Student: The target is a bacterial ferredoxin, with this sequence: MADKTKRLPDNVAGKYYVDEGCIGCNLCVNTAPTVFAMNADEKAYVKKQPEPGELQDVQAALESCPVSAIGDDGT

The starting minibinder is: MESEEQAAIEEEIKDADEEEANLMLKYTKGAGEEMIRLADEGLISDEEDKRAHRDIRITTKAILKVLNRVKAEKAAAG

Predicted starting complex, target first:
């Protein structure tokens, strides 16, 4: 379970976020490229909160993260 | 070096099809869940935890590169 108190600073404010547990595997960016990006430290972050049409990809990214670093309780 | 280790895994799995690559991602997710459980239970050291994170990162990147190539070949053929 991701921890919103450890969310990375690059995340756009909102429901979805990446926390400090991110290992930099690129899976979420490959899964939902309109929502996630990689920062200079090779950590993923939410560059844009998803629109309704992007939610399926975001949920897939959240469920597939090998270290469960993507949360949906950021508000 | 991570790039050399990633390339070695890419070569090892280069012949995977899309179904096989997705199965490998599923197994990598399971390894990550087990690592988190062991760390939460205090059964692995910080060093072992960092090593496991690194190995999962390298393996996932290699699988994704193969998967993306396979998807591109399939799109070109279709």
């Amino acid at each position: 379970m991701a921890d919103k108190t450890k969310r990375l600073p690059d995340n756009v404010a909102g429901k979805y976020y990446v926390d400090e547990g991110c290992i930099g595997c690129n899976l979420c960016v490959n899964t939902a490229p309109t929502v996630f990006a990689m920062n200079a430290d090779e950590k993923a972050y939410v560059k844009k909160q998803p629109e309704p049409g992007e939610l399926q990809d975001v949920q897939a990214a959240l469920e597939s993260c090998p270290v469960s670093a993507i949360g949906d309780d950021g508000t | 070096m991570e790039s050399e280790e990633q390339a070695a895994i890419e070569e090892e799995i280069k012949d995977a099809d899309e179904e096989e690559a997705n199965l490998m991602l599923k197994y990598t997710k399971g390894a990550g869940e087990e690592m988190i459980r062991l760390a939460d239970e205090g059964l692995i050291s910080d060093e072992e935890d960092k090593r496991a994170h690194r190995d999962i990162r390298i393996t996932t990147k290699a699988i994704l590169k193969v998967l993306n190539r396979v998807k591109a070949e399939k799109a070109a053929a279709g």

Tutor: All structures and binding effects here are computed predictions, not laboratory measurements.

Student: How does the binder mutant with Met35Ile and His53Lys compare with the start: better, worse or tied?

Tutor: Far better in the prediction, so it becomes the current lead. On helix 3, Lys53 keeps histidine's contact with target Ile23 and also reaches target Val67, perhaps through its long, flexible chain. Position 35, on helix 2, stops grazing that valine. Binder Arg57 gains packing against target Cys25, while binder Lys29 loses it against target Cys65 and Pro66. Neither edit can take sole credit.

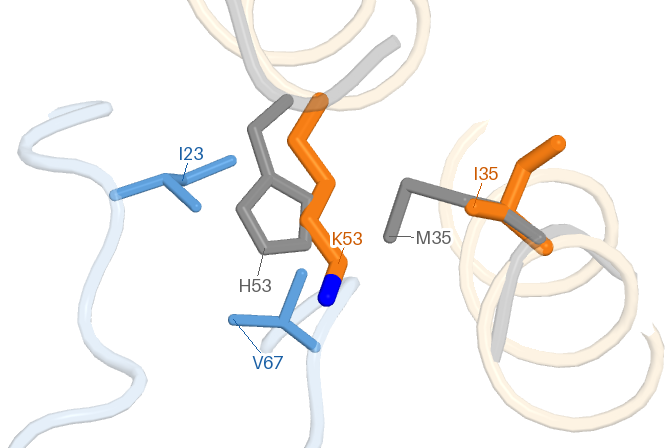
His53Lys and Met35Ile near target Ile23 and Val67, with old side chains gray, new ones orange and target residues blue. These views use one predicted model apiece and draw its polar contacts as dashes; some don't hold up in repeat predictions, and the text doesn't count them.

Student: Do Lys29Arg, Lys61Phe and Leu64Val reduce affinity?

Tutor: Yes, predicted affinity falls sharply. On helix 2, Arg29 still hydrogen-bonds to target Ser68, but its backbone partner shifts from target Cys65 to Glu63. On helix 3, Phe61 trades target Cys25 for Asn26, which the shorter Val64 no longer reaches.

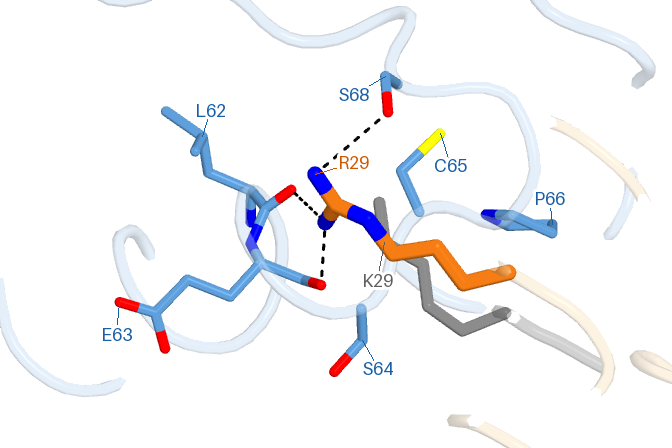
Lys29Arg beside target Glu63, Cys65, Pro66 and Ser68.

Student: Might Lys29Ile with Thr60Trp bind more poorly?

Tutor: Yes, much poorer binding is expected, and no reliable bound arrangement emerges. Isoleucine cannot make lysine's side-chain hydrogen bonds, and tryptophan may be too bulky where Thr60, on helix 3, meets target Cys25 and Leu27.

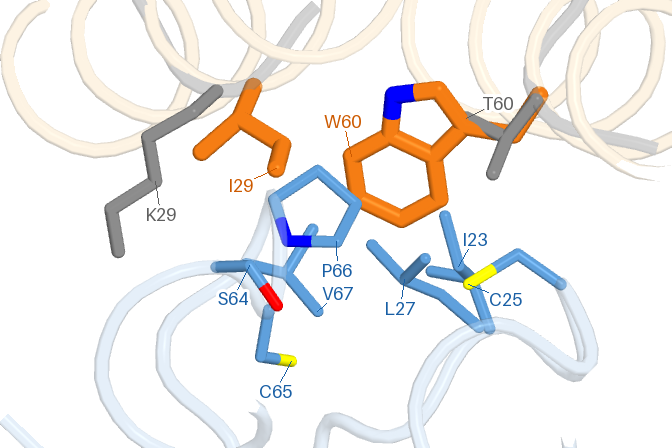
Lys29Ile and Thr60Trp laid onto the earlier design's pose, near target Cys25, Leu27 and Cys65.

Student: Suppose Tyr27Ala and Thr60Val are present. Is this a poorer binder?

Tutor: No, it is predicted to be a better one, and becomes the current lead. Binder position 27, on helix 2, has no lasting target contact either way. Val60 keeps target Cys25 but drops target Leu27. Swapping a hydroxyl for a methyl may suit this nonpolar spot, though the edits are not separated.

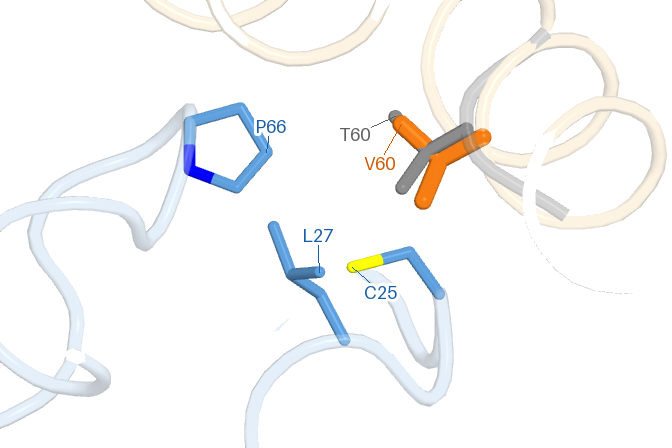
Thr60Val beside target Cys25, Leu27 and Pro66.

Student: Are Ile36Leu and Val60Glu expected to increase affinity?

Tutor: No, a large decrease is expected, with the binder's placement uncertain. In the current lead, Ile36 on helix 2 rests against target Val67, and Val60 against target Cys25. Burying a charged glutamate there could be costly.

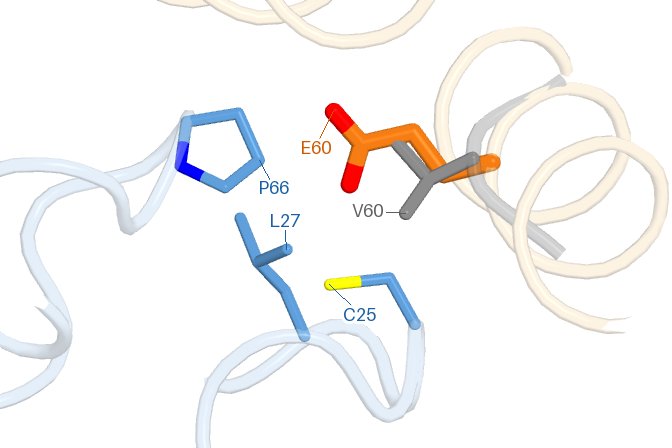
Val60Glu beside target Cys25, Leu27 and Pro66.

Student: Is Ile56Trp with Arg57Trp better, worse or tied?

Tutor: Far worse, by prediction, and without a dependable pose. These helix 3 neighbors normally share target Ile23, with Ile56 also covering target Pro66, and Arg57 target Gly24 and Cys25. Two large, rigid rings probably fit that surface badly.

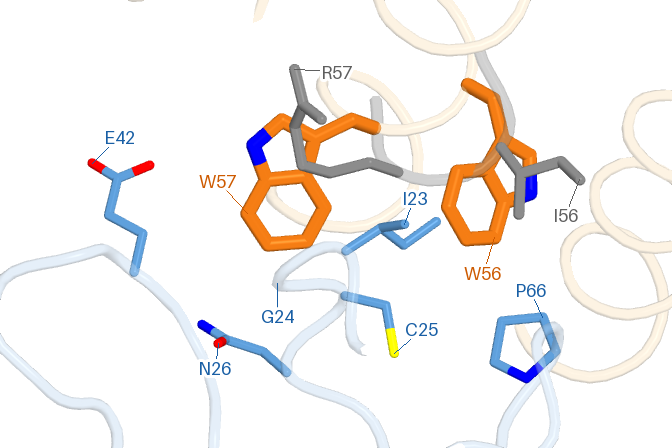
Ile56Trp and Arg57Trp near target Ile23, Gly24, Cys25 and Pro66.

Student: Do Ala21Leu, Ile56Leu and Val60Ile lower affinity?

Tutor: Yes, computed affinity drops. Position 21, on helix 2, stays off the target, Leu56 retains target Ile23 and Pro66, and Ile60 adds that proline to its contacts. However, binder Lys53 loses target Val67, and binder Arg57 loses target Cys25. Extra bulk at 60 may nudge the helix.

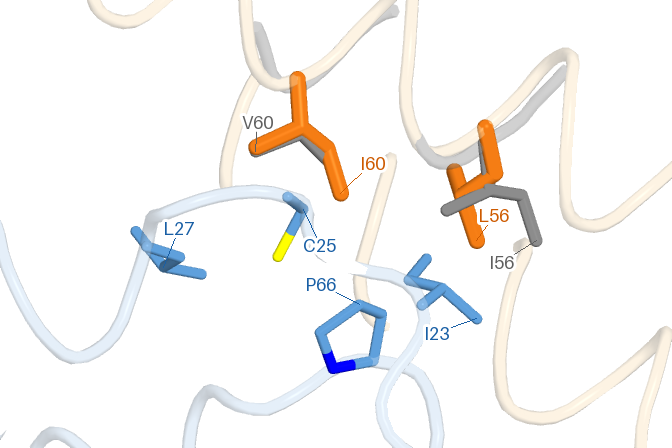
Val60Ile and Ile56Leu near target Ile23, Cys25, Leu27 and Pro66.

Student: Might Val60Glu with Lys61Ala weaken binding?

Tutor: Yes, far weaker binding is expected, and the docking is unresolved. Alanine cannot reproduce Lys61's salt bridge to target Glu42 and offers less to pack against target Cys25. Glutamate again puts charge at a nonpolar contact, making it a recurring suspect.

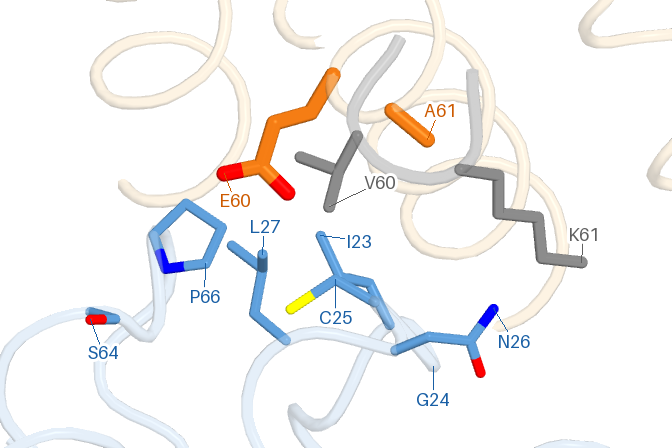
Val60Glu and Lys61Ala near target Cys25, Asn26 and Leu27.

Student: Suppose the binder carries Glu33Trp, Ile56Leu and Arg57Tyr. Does it become poorer?

Tutor: Yes, much poorer in the model, which cannot place it reliably. Glu33, on helix 2, only brushes target Pro66 in the current lead, while Ile56 sits against it and Arg57 lies along target Ile23 to Cys25. The new aromatic rings seem likelier to disrupt this than the modest leucine swap.

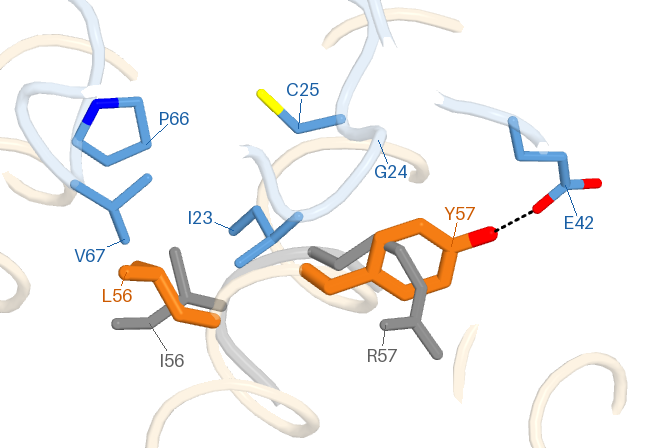
Arg57Tyr and Ile56Leu near target Ile23, Gly24, Cys25 and Pro66.

Student: Should Val60Thr and Asn68Gln raise affinity?

Tutor: No, a decrease is expected. Thr60 regains target Leu27, and Gln68, on helix 3, turns a marginal contact with target Asn30 into a hydrogen bond. Those gains don't explain the decline, though restoring a polar hydroxyl at 60 might.

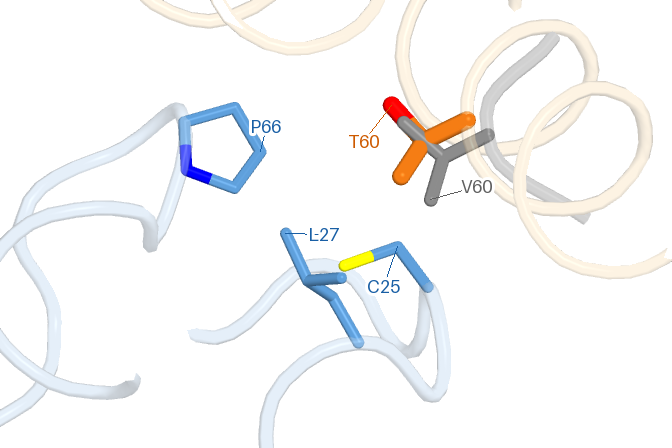
Val60Thr beside target Cys25, Leu27 and Pro66.

Student: How would you tag Lys29Tyr, Lys53His and Lys61Ser together: better, worse or tied?

Tutor: Far worse, with no trustworthy complex predicted. In the current lead, Lys29 hydrogen-bonds to target Ser68 and the backbone of target Glu63 and Cys65, Lys53 touches target Ile23 and Val67, and Lys61 pairs with target Glu42. Losing their reach and positive charge could both matter.

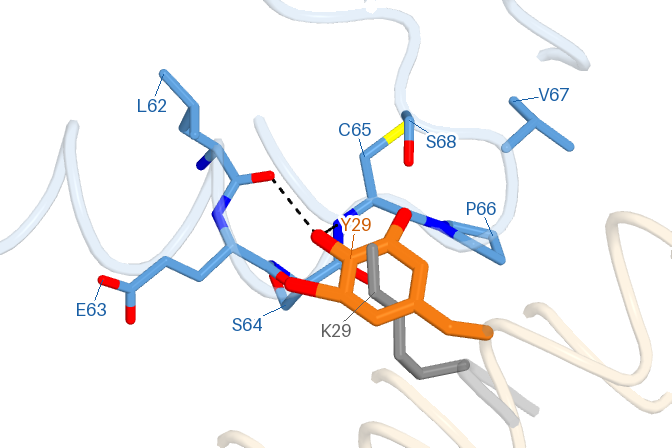
Lys29Tyr beside target Glu63, Cys65 and Ser68.

Student: Do Lys29Met and Leu64His reduce affinity?

Tutor: Yes, modelled affinity falls steeply, and the pose is uncertain. Methionine resembles lysine in shape but lacks its hydrogen-bonding amino group. Histidine brings a polar ring to where Leu64 nestles against target Asn26, Leu27 and Asn30. Either could be responsible.

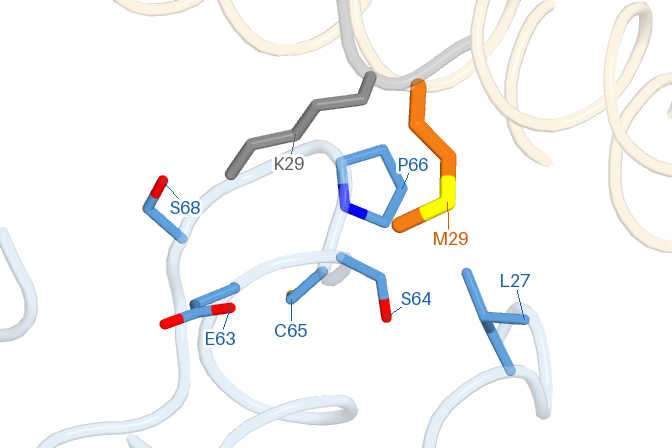
Lys29Met laid onto the earlier design's pose, near target Glu63, Cys65 and Ser68.

Student: Might the mutant with Arg57Met and Leu64Met bind less well?

Tutor: Yes, far poorer binding is expected. Yet both methionines keep their predecessors' packing partners, and binder Val60 gains target Leu27, so the contacts don't explain it. Arginine's charge or leucine's branched shape may matter.

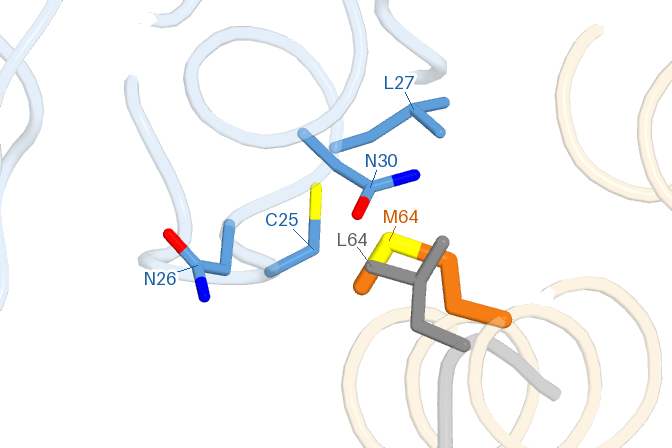
Leu64Met beside target Cys25, Asn26, Leu27 and Asn30.

Student: Suppose Met1Ser, Arg51Ala and Ile56Leu are present. Does binding suffer?

Tutor: No, predicted binding improves, and this mutant becomes the current lead. Positions 1, in a loop, and 51, on helix 3, make no stable target contact before or after. Leu56 meets target Ile23 and Pro66 as isoleucine does, and binder Lys53 loses target Val67. The contacts leave this gain unexplained.

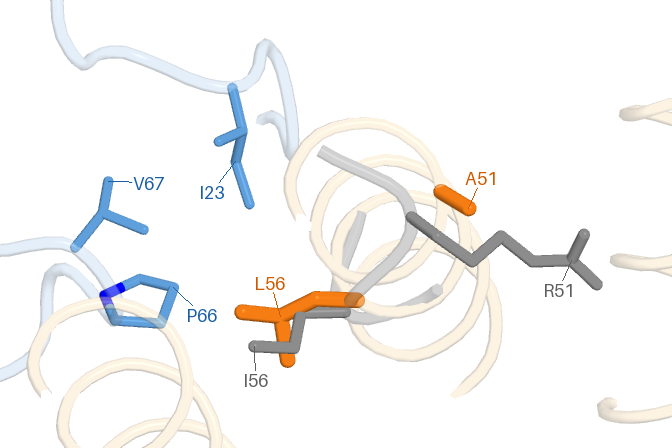
Ile56Leu and Arg51Ala with target Ile23, Pro66 and Val67.

Student: Are Ala21Leu and Asp46Glu expected to increase affinity?

Tutor: No, little change is expected, so the current lead stays. These positions, on helices 2 and 3, remain out of contact. With Leu21 apparently tolerated and Leu56 in the current lead, Val60Ile looks the likeliest cause of their earlier joint loss.

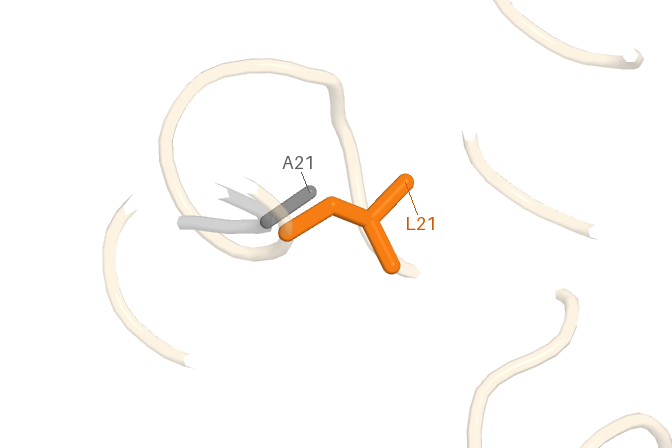
Ala21Leu, with no target residue close enough to draw.

Student: Better, worse or tied for Leu56Val with Lys61Ile?

Tutor: Worse, the prediction says. Val56 still touches target Ile23 and Pro66, and Ile61 still touches target Cys25. Unchanged partners offer no explanation, though looser packing at 56 or lost charge at 61 is plausible.

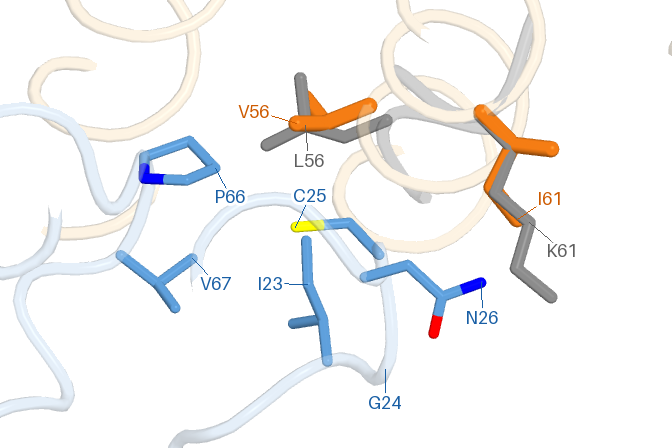
Leu56Val and Lys61Ile near target Ile23, Cys25 and Pro66.

Student: Do Lys29His, Lys53Trp and Lys61Val lower affinity?

Tutor: Yes, predicted affinity drops greatly, with no settled binding position. Histidine is probably too short for Lys29's hydrogen bonds. The other edits replace flexible, charged chains lying against target Ile23 and Cys25, so blame may be shared.

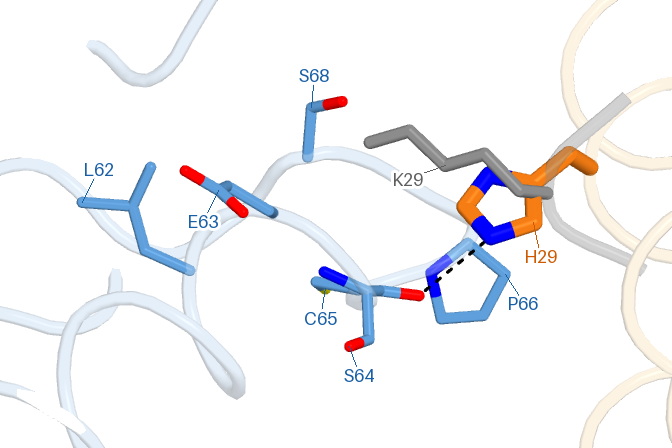
Lys29His beside target Glu63, Cys65 and Ser68.

Student: Might Lys29Thr with Arg57Ile bind more poorly?

Tutor: Yes, much poorer binding is expected, and the arrangement is unclear. Threonine likely cannot reach Lys29's partners, and isoleucine cannot supply the hydrogen bond that Arg57 makes to the backbone of target Ile23 in the current lead.

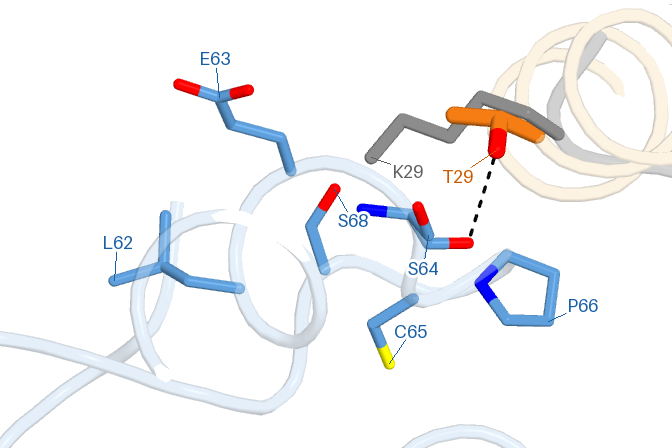
Lys29Thr beside target Glu63, Cys65 and Ser68.

Student: Which design ranks highest overall?

Tutor: The one carrying Met1Ser, Tyr27Ala, Met35Ile, Arg51Ala, His53Lys, Ile56Leu and Thr60Val. It is predicted to bind far better than the start, with a confidently modelled interface. Its sequence is: SESEEQAAIEEEIKDADEEEANLMLKATKGAGEEIIRLADEGLISDEEDKAAKRDLRITVKAILKVLNRVKAEKAAAG

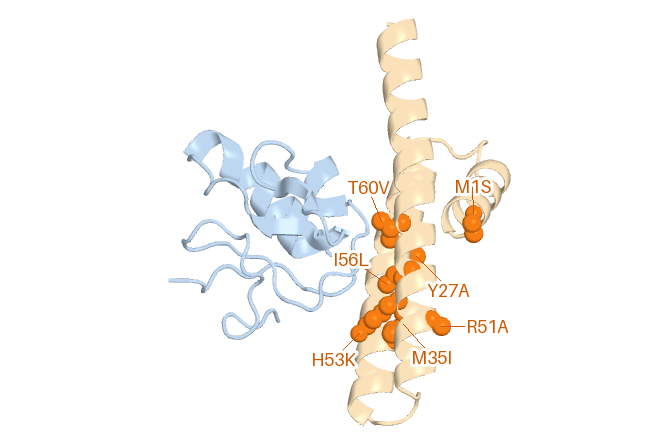
The whole final complex, with the target pale blue, the binder pale orange and side chains that differ from the start as orange spheres.

Student: What does this target want from a binder?

Tutor: On binder helix 2, the predictions favor Lys29, whose amino group can donate hydrogen bonds to target Ser68 and the backbone of target Glu63 and Cys65. Every mutant replacing it fares far worse, even with arginine. On either side, nonpolar binder Leu25 and Ile36 cover target Leu27 and Val67, respectively.

On helix 3, they favor long, positive side chains at Lys53, Arg57 and Lys61, lying along target Ile23 to Cys25. They also favor aliphatic side chains of fitting size: Leu56 against target Ile23 and Pro66, compact Val60 against target Cys25, and Leu64 against target Asn26, Leu27 and Asn30.

They argue against charge, polarity or extra bulk at binder position 60, aromatic rings at 56 and 57, and replacing Arg57, Lys61 or Leu64, even when the packing partners survive. Since every mutant combines edits, each of these single-position preferences remains an inference.